Target, a DUF4926 domain-containing protein from Planctomycetota (possibly one domain of it): MTPERIEQLKREYTGRRVLVDESRPELARLAGTPGRVVTVNFNGNALVQFEGRDASWHEIDPAYLKLEPSP

Starting antibody Fv: VH: EVQLQQSGAELVKPGASVKISCKASGYPFTRSRDNWVKQSRGKSLEWIGYIDLRRNVINYNQRFKGKATLTVDKSSSTAYIQLNSLTSEDSAVYYCARNGEGFRSAMAYWGQGTSVTVSS VL: DIVMTQTTSSLSASLGDRVTISCRASQDVDVNLNWYQQKPDGTVKLLLYYVPNLQSGVPSRFSGSGSGTDYSLTISNLEPEDIATYYCQQFNGAPPTFGGGTKLEIK

Here is the predicted structure of the unmutated complex.
Amino acid sequence: MTPERIEQLKREYTGRRVLVDESRPELARLAGTPGRVVTVNFNGNALVQFEGRDASWHEIDPAYLKLEPSP
Amino acid sequence: EVQLQQSGAELVKPGASVKISCKASGYPFTRSRDNWVKQSRGKSLEWIGYIDLRRNVINYNQRFKGKATLTVDKSSSTAYIQLNSLTSEDSAVYYCARNGEGFRSAMAYWGQGTSVTVSS
Amino acid sequence: DIVMTQTTSSLSASLGDRVTISCRASQDVDVNLNWYQQKPDGTVKLLLYYVPNLQSGVPSRFSGSGSGTDYSLTISNLEPEDIATYYCQQFNGAPPTFGGGTKLEIK
């Protein structure tokens, strides 16, 4: 993934509220719980803090995230 | 309790190869990234690379391509690093380290380190 | 590579003190920054991830702050077990890189 692509993902996702795309079984335990994207890292993965969790952060490929509409 | 147990110290001659193991216990192995980190005597830590077990993807620091080969045996929950064509500059402590639950990028669990000494 | 600089390589403090260890990145690392502790016996553990987040089992006297290129680790109420070397690490760009370390001694 190029640095330009990573910067694009940072602009698109940082600060946004998201839900996990339920199509991936390994993410099923996070389904239905909203999260907020904190940042995008060197692999192009989003760091997401989910509501109702131990305030732990999860690194998720943006392809498996659904952006919620802006308020 | 999560434990990463590394194989013992190695004393090897220049030009040889060495293979270090890192066995995980007390933790499901199926969603981990297995990282390797080098620390030369009295110096900082240097990331070598990882295997992402979920995706079967290997990501190397370019400085270690051709020097290091990372592999995994899922059935024994053991990660390996092989170092080739050893020189004195490869003398260091090598750590394995795993990311935490929930796909975090931080290396939450560390092995005890394996000392490799390359001497003529 | 993104260079991480810990200007202070060694510092000495008294039990009960508050110390701050600085870490500066050669470019913006967008809070993709972790802190690790290495004890004198070589044991390494994660202290803080993504700036202020405490790893499980880490005392609350450890705290992290910063953004952009400037980050810091603060240890309050120093205890004897805090004798260690502290490393920052960025995960913003490949490869992830570590600072040179700050060795903490308690006098």

The site spans the target's strand residues Val38 to Asn41, Asn45, Leu47 and Trp57 to Glu59, with Phe42 and Asn43 in a loop and Lys10 on a helix. Antibody residues are marked VH or VL and numbered sequentially along each chain; unmarked residues are the target's. All structures and binding changes here are computed, not measured. Each step is compared with the reference, the best design so far, which at first is the starting Fv, with no reliably modelled pose.

Problem: What is the effect of tyrosine in place of VH Gly102 (CDR-H3) and methionine in place of VL Pro96 (CDR-L3)?

Solution: The variant is predicted to bind more weakly. Both side chains grow, but the pose is uncertain before and after, so contacts offer no explanation.

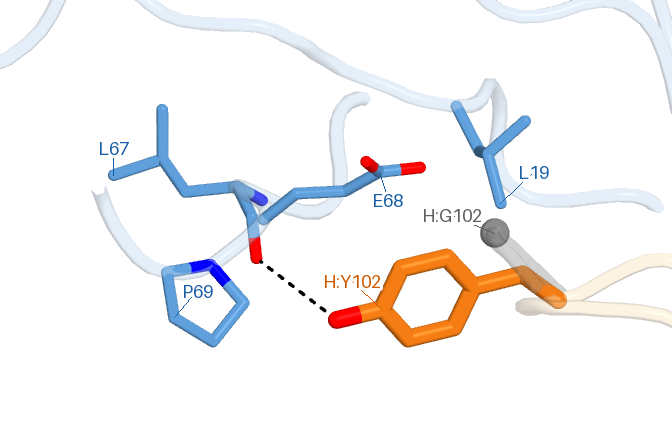
Tyrosine in place of VH Gly102 near Leu19 and Leu67 to Pro69, with the old binder laid onto the new pose; old side chains are gray, new ones orange and target residues blue. The close-ups each come from a single predicted structure, whose polar contacts are dashed; the text counts only contacts that most of the models share.

Problem: How does the Fv fare with histidine in place of VH Arg31 (CDR-H1) and lysine in place of VH Phe103 (CDR-H3)?

Solution: The pair is predicted to diminish binding. One loop loses a positive charge and another gains one, with still no dependable pose to interpret.

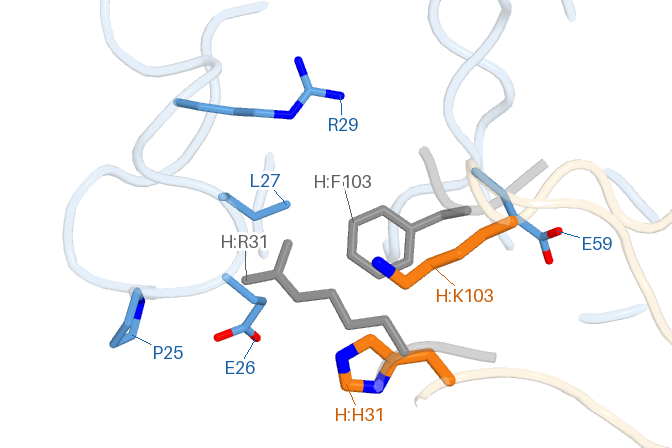
VH His31 and VH Lys103, with Pro25 to Leu27, Arg29 and Glu59.

Problem: What follows from threonine in place of VH Arg104 (CDR-H3), histidine in place of VL Tyr50 (CDR-L2) and serine in place of VL Ala94 (CDR-L3)?

Solution: This Fv is predicted to bind more weakly. Its placement remains unsettled, so the cause is unknown.

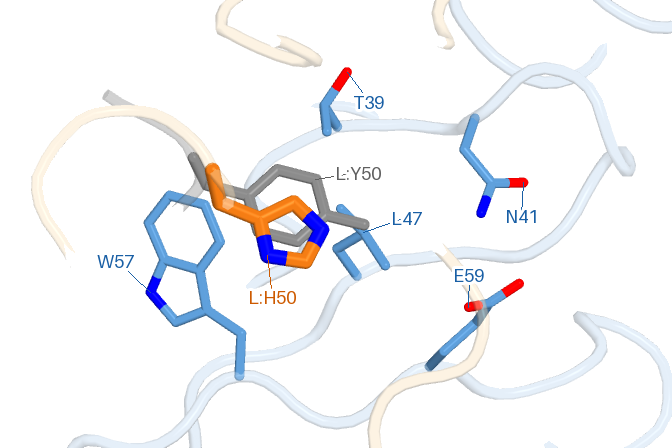
Histidine in place of VL Tyr50, with Thr39, Asn41, Leu47, Trp57 and Glu59.

Problem: What if histidine in place of VL Tyr50 comes with lysine in place of VH Arg33 (CDR-H1) and leucine in place of VL Asn32 (CDR-L1)?

Solution: These mutations are also predicted to diminish binding. No trustworthy pose emerges, and the starting Fv remains the reference.

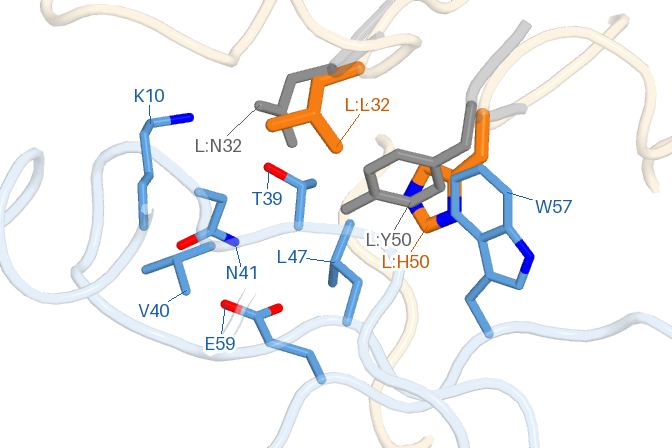
VL Leu32 and VL His50, with Lys10, Thr39 to Asn41, Leu47, Trp57 and Glu59.

Problem: Within CDR-H3, what do glutamine in place of VH Gly102 and proline in place of VH Arg104 do?

Solution: They are predicted to boost binding, and this design becomes the reference. A well-defined pose appears. VH Gln102 hydrogen-bonds to the backbone of Trp57, rests against His58 and pairs backbone to backbone with Glu59, while VH Pro104 packs against Glu59. Losing a flexible glycine and gaining a rigid proline may hold the loop against this strand, though neither mutation is tested alone.

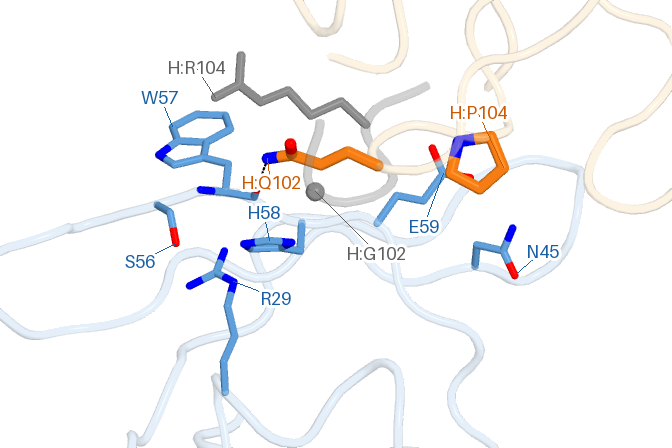
VH Gln102 and VH Pro104, with Arg29, Asn45 and Ser56 to Glu59.

Problem: How does CDR-L3 take glutamine in place of VL Phe91 and glycine in place of VL Asn92?

Solution: The result is predicted to bind more weakly. VL Gln91 keeps the phenylalanine's contacts with Phe42 but not its packing on Asn41. VL Gly92 bonds to Lys10 through its backbone and loses the asparagine's backbone bond to Phe42. VH Gln102 also leaves its strand, and new contacts, including a salt bridge from VH Arg33 to Glu59, apparently do not compensate.

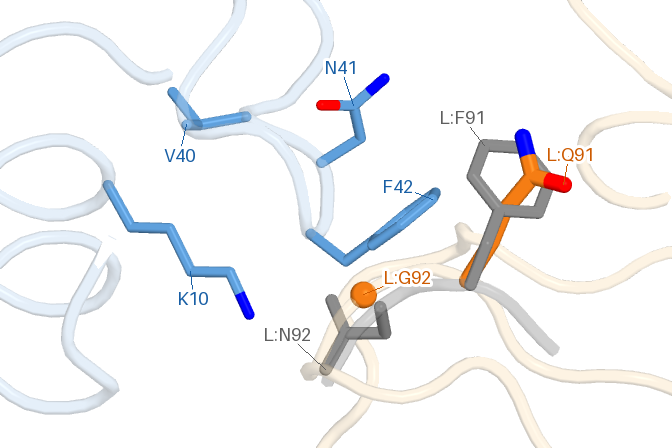
VL Gln91 and VL Gly92, with Lys10 and Val40 to Phe42.

Problem: What about glutamine in place of VL Phe91 with aspartate in place of VL Asn32?

Solution: This combination is predicted to diminish binding, and the pose becomes uncertain. In the reference, VL Asn32 hydrogen-bonds to Thr39 and the backbone of Val40 and lies against Asn41. Aspartate has a similar shape but is charged and cannot donate a side-chain hydrogen bond, which may matter here.

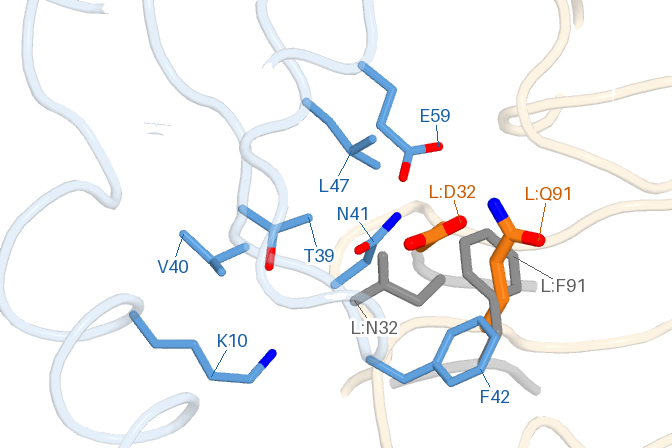
VL Asp32 and VL Gln91, with Lys10, Thr39 to Phe42, Leu47 and Glu59.

Problem: What comes of tyrosine in place of VH Arg54 (CDR-H2) and glutamate in place of VL Asp30 (CDR-L1)?

Solution: The Fv is predicted to bind more tightly, and both mutations enter the reference. VH Arg54 only grazes Glu26, whereas the tyrosine hydrogen-bonds to Arg24 and Tyr64. VL Glu30, longer than aspartate, still bonds to Thr39 and reaches Lys10 for a salt bridge. Either gain could outweigh VH Phe103 slipping off Leu47.

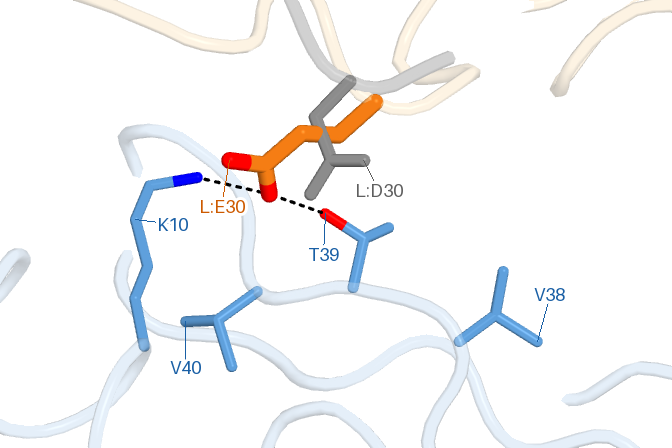
Glutamate in place of VL Asp30, with Lys10 and Val38 to Val40.

Problem: What happens with glutamine in place of VL Asn53 (CDR-L2), glycine in place of VL Asn92 and leucine in place of VL Pro96?

Solution: This variant is predicted to bind much more weakly. VL Gln53 packs against Trp57, which the asparagine only brushes, and VL Leu96 meets Phe42 as the proline does. VL Gly92 again loses the backbone bond to Phe42. Adding glycine and removing proline may leave CDR-L3 too flexible.

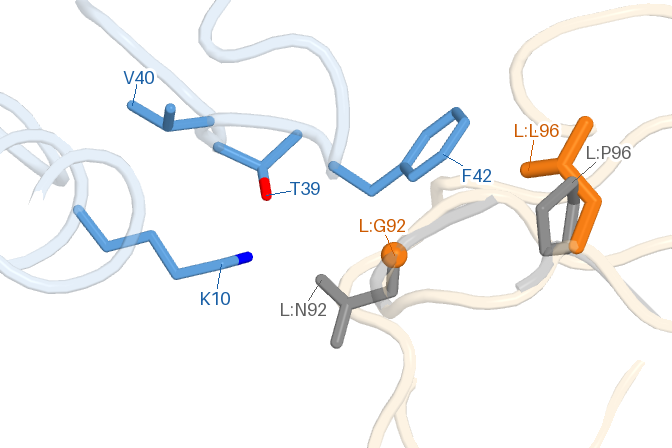
VL Gly92 and VL Leu96, with Lys10, Thr39, Val40 and Phe42.

Problem: What is the effect of isoleucine in place of VH Phe103 and aspartate in place of VL Asn32?

Solution: They are predicted to diminish binding sharply, leaving no reliable pose. The step removes an aromatic ring from Trp57 and His58 and a neutral amide from Thr39 and Asn41. Either could be responsible.

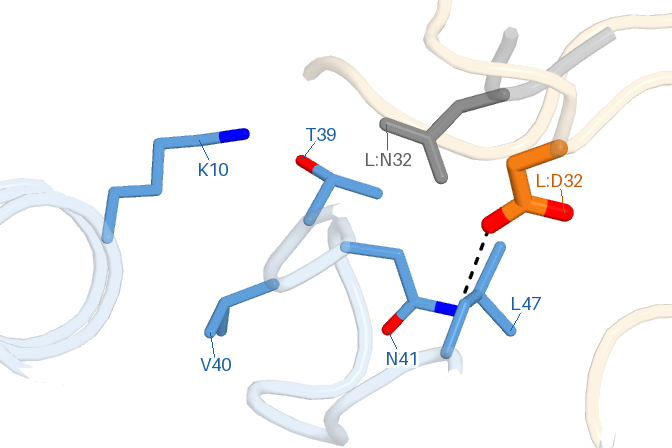
Aspartate in place of VL Asn32, with Lys10, Thr39 to Asn41 and Leu47.

Problem: How does glutamine in place of VL Asn53 fare alongside tyrosine in place of VL Ala94?

Solution: Predicted binding is about unchanged, and the reference stands. VL Gln53 again reaches Trp57, while VL Tyr94, for all its bulk, merely skims Phe42 as the alanine does. This suggests that the glutamine is not the main liability in the earlier step with VL Gly92 and VL Leu96.

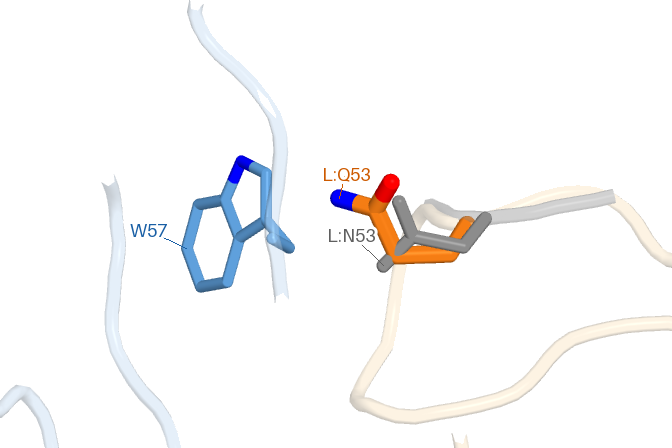
Glutamine in place of VL Asn53, beside Trp57.

Problem: What do tyrosine in place of VH Arg55 (CDR-H2) and tyrosine in place of VL Asn92 bring?

Solution: The design is predicted to bind far more weakly. VH Arg55 forms a salt bridge with Asp61 and hydrogen-bonds to Asn45 and the backbone of Asn43; the neutral tyrosine bonds only to the backbone of Glu59. VL Tyr92 stays in contact with Lys10 and Phe42, but the pose shifts, separating VH Phe103 from His58 and VH Ser105 from Asn43. The lost charge pair is a plausible contributor.

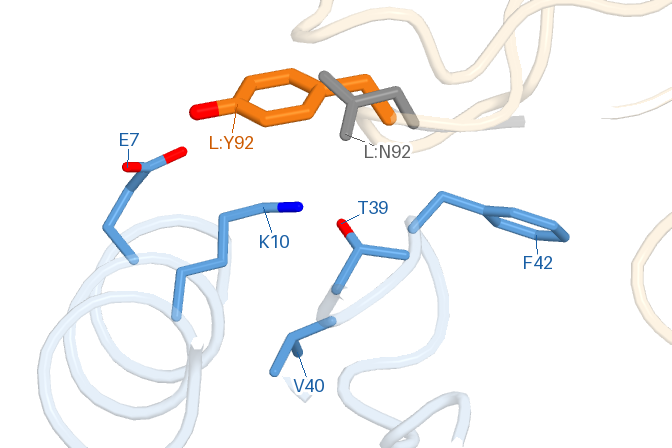
Tyrosine in place of VL Asn92, with Glu7, Lys10, Thr39, Val40 and Phe42.

Problem: What follows from glutamate in place of VH Arg31, aspartate in place of VH Tyr54 and isoleucine in place of VH Phe103?

Solution: The set is predicted to diminish binding. Neither acid holds a steady contact, so a faint touch on Glu26 and the bonds to Arg24 and Tyr64 disappear. VH Ile103 only grazes Glu59, suggesting that a branched side chain cannot match a flat ring against Trp57 and His58.

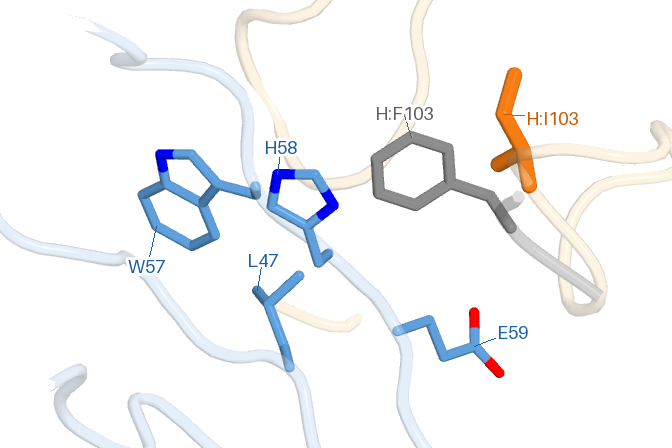
Isoleucine in place of VH Phe103, with Leu47 and Trp57 to Glu59.

Problem: How does the Fv respond to threonine in place of VH Arg55 and serine in place of VL Tyr50?

Solution: It is predicted to bind much more weakly. VH Thr55 loses all the arginine's contacts. VL Tyr50 hydrogen-bonds to Asn41 and Glu59 and packs against Leu47 and Glu59, whereas serine meets only Trp57. Both replacements seem too short to reach the old partners, and extra packing by VH Phe103 and VL Val31 does not make up for it.

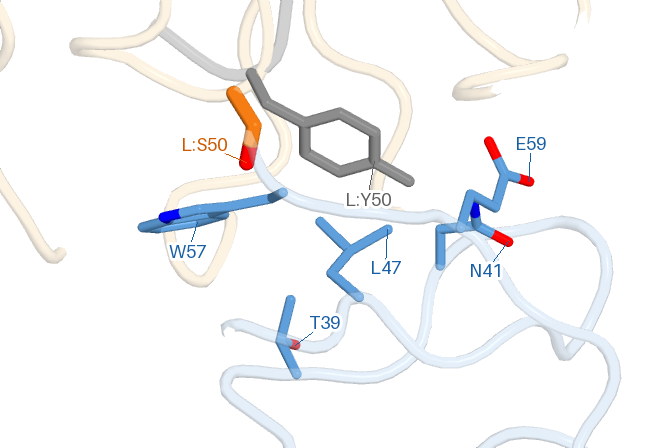
Serine in place of VL Tyr50, with Thr39, Asn41, Leu47, Trp57 and Glu59.

Problem: What comes of arginine in place of VH Tyr50 (CDR-H2), phenylalanine in place of VH Tyr54 and lysine in place of VL Val31 (CDR-L1)?

Solution: These are predicted to diminish binding greatly. VH Arg50 gains a salt bridge to Glu59 but gives up the tyrosine's packing on Phe42 and Asn43 and its bond to Asn43. VH Phe54, lacking a hydroxyl, loses Arg24 and Tyr64. VL Lys31 forfeits the valine's light touch on Val38, Thr39 and Leu47. The pose also shifts, so no single cause stands out.

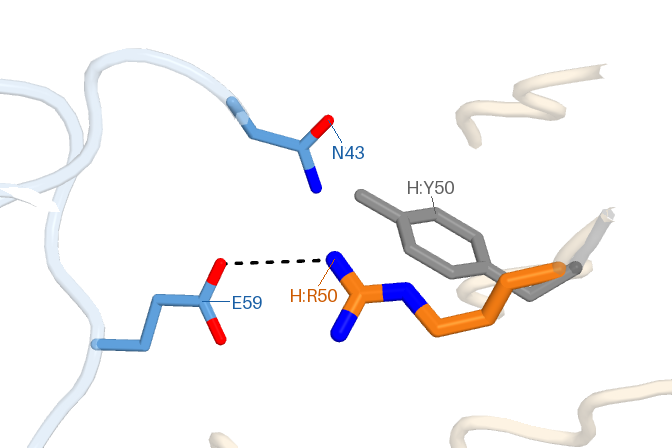
Arginine in place of VH Tyr50, with Asn43 and Glu59, the old binder laid onto the new pose.

Problem: What happens with lysine in place of VH Arg55, aspartate in place of VH Phe103 and arginine in place of VH Pro104?

Solution: The variant is predicted to bind more weakly. VH Lys55 retains Asn45 and the salt bridge to Asp61, but not the backbone of Asn43. VH Asp103 and VH Arg104 merely brush Glu59, and VH Gln102 loses its bond to Trp57. CDR-H3 seems to fit this strand better with a ring and a proline than with charges.

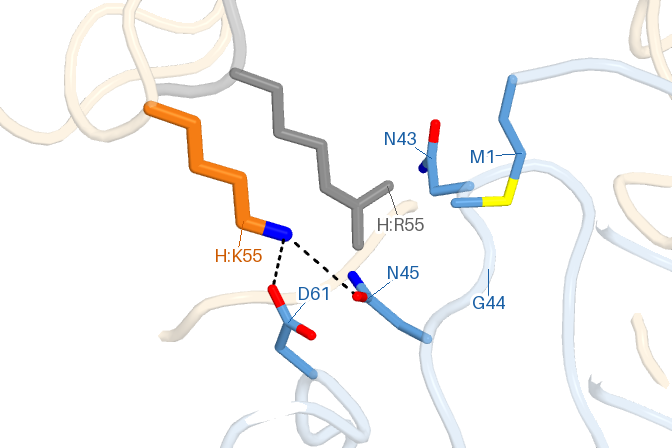
Lysine in place of VH Arg55, with Met1, Asn43 to Asn45 and Asp61.

Problem: What is the effect of serine in place of VH Arg31, glutamine in place of VL Asn53 and glutamine in place of VL Phe91?

Solution: Together they are predicted to boost binding, giving a new reference. VH Ser31 sheds only a marginal contact with Glu26, VL Gln53 packs against Trp57, and VL Gln91 holds Phe42 while releasing Asn41. Elsewhere VH Phe103 regains Leu47 and VL Ala94 settles against Phe42, though VL Asn32 packs less on Thr39. Credit cannot be divided, but the earlier losses with VL Gln91 may owe more to its companion mutations.

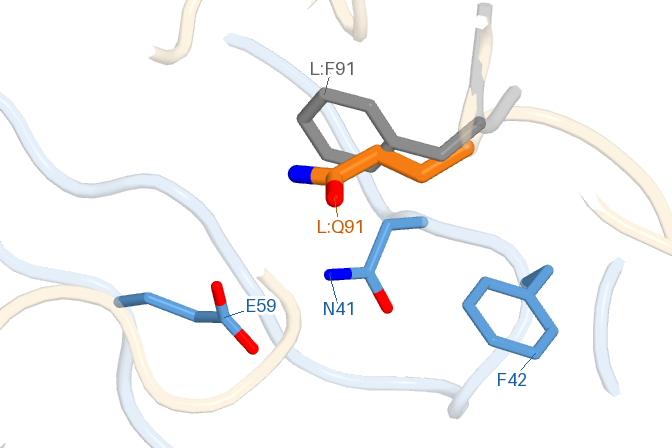
Glutamine in place of VL Phe91, with Asn41, Phe42 and Glu59.

Problem: What do histidine in place of VH Ser32 (CDR-H1) and aspartate in place of VL Asn32 do?

Solution: The Fv is predicted to bind far more weakly. Neither residue at VH position 32 makes steady contact. VL Asp32 rests against Thr39 but loses the hydrogen bond to it and the packing on Asn41. Although VL Glu30 and VL Asn92 add contacts with Thr39, VH Gln102 comes away from its strand. Every variant with this aspartate loses ground, which points to a preference for the neutral amide.

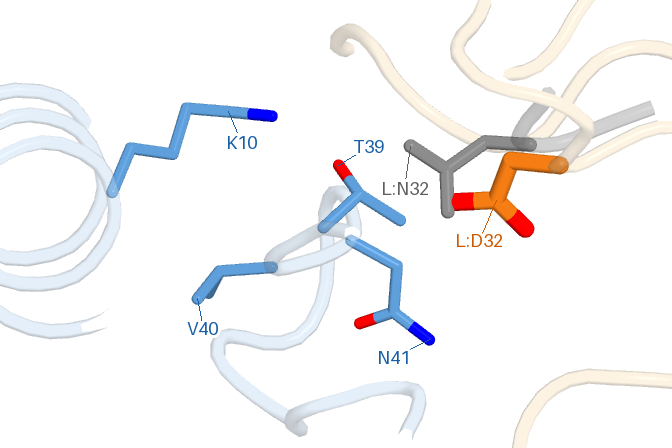
Aspartate in place of VL Asn32, with Lys10 and Thr39 to Asn41.

The best design carries VH Ser31, VH Tyr54, VH Gln102, VH Pro104, VL Glu30, VL Gln53 and VL Gln91. It has a well-defined pose and is predicted to bind far more tightly than the starting Fv.

Final sequence: VH: EVQLQQSGAELVKPGASVKISCKASGYPFTSSRDNWVKQSRGKSLEWIGYIDLYRNVINYNQRFKGKATLTVDKSSSTAYIQLNSLTSEDSAVYYCARNGEQFPSAMAYWGQGTSVTVSS VL: DIVMTQTTSSLSASLGDRVTISCRASQDVEVNLNWYQQKPDGTVKLLLYYVPQLQSGVPSRFSGSGSGTDYSLTISNLEPEDIATYYCQQQNGAPPTFGGGTKLEIK

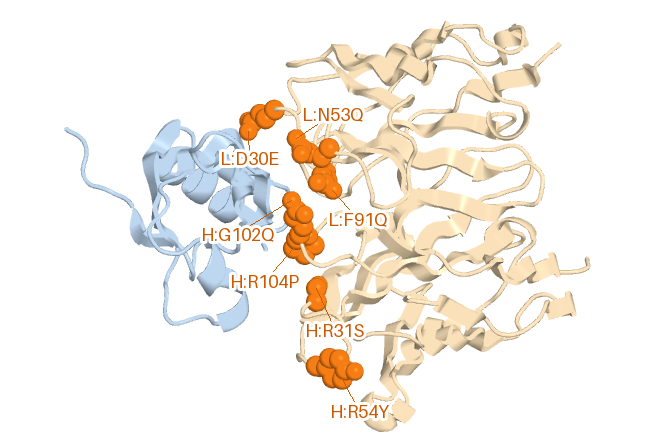
The final complex, with the target pale blue, the binder pale orange and side chains that differ from the start as orange spheres.

Along Trp57 to Glu59, the predictions favor a CDR-H3 that pairs with the target's backbone and packs closely: glutamine at VH 102, an aromatic ring at VH 103 and proline at VH 104, with VL Gln53 also against Trp57. Asn41, Asn43 and Glu59 take hydrogen bonds from the hydroxyl-bearing VH Ser105, VH Tyr50 and VL Tyr50. Phe42 is enclosed by VH Trp47, VL Gln91, VL Ala94 and VL Pro96, with backbone bonds from VL Gln91 and VL Asn92. Around Lys10 and Thr39, the favored combination is a long acid at VL 30 and neutral amides at VL 32 and VL 92.

Outside this core, the predictions favor keeping tyrosine at VH 54 and arginine at VH 55. They disfavor designs with aspartate at VL 32, glycine at VL 92, a nonaromatic residue at VH 103, or a replacement for the tyrosine at position 50 of either chain. Since every step combines mutations, each of these preferences is an inference.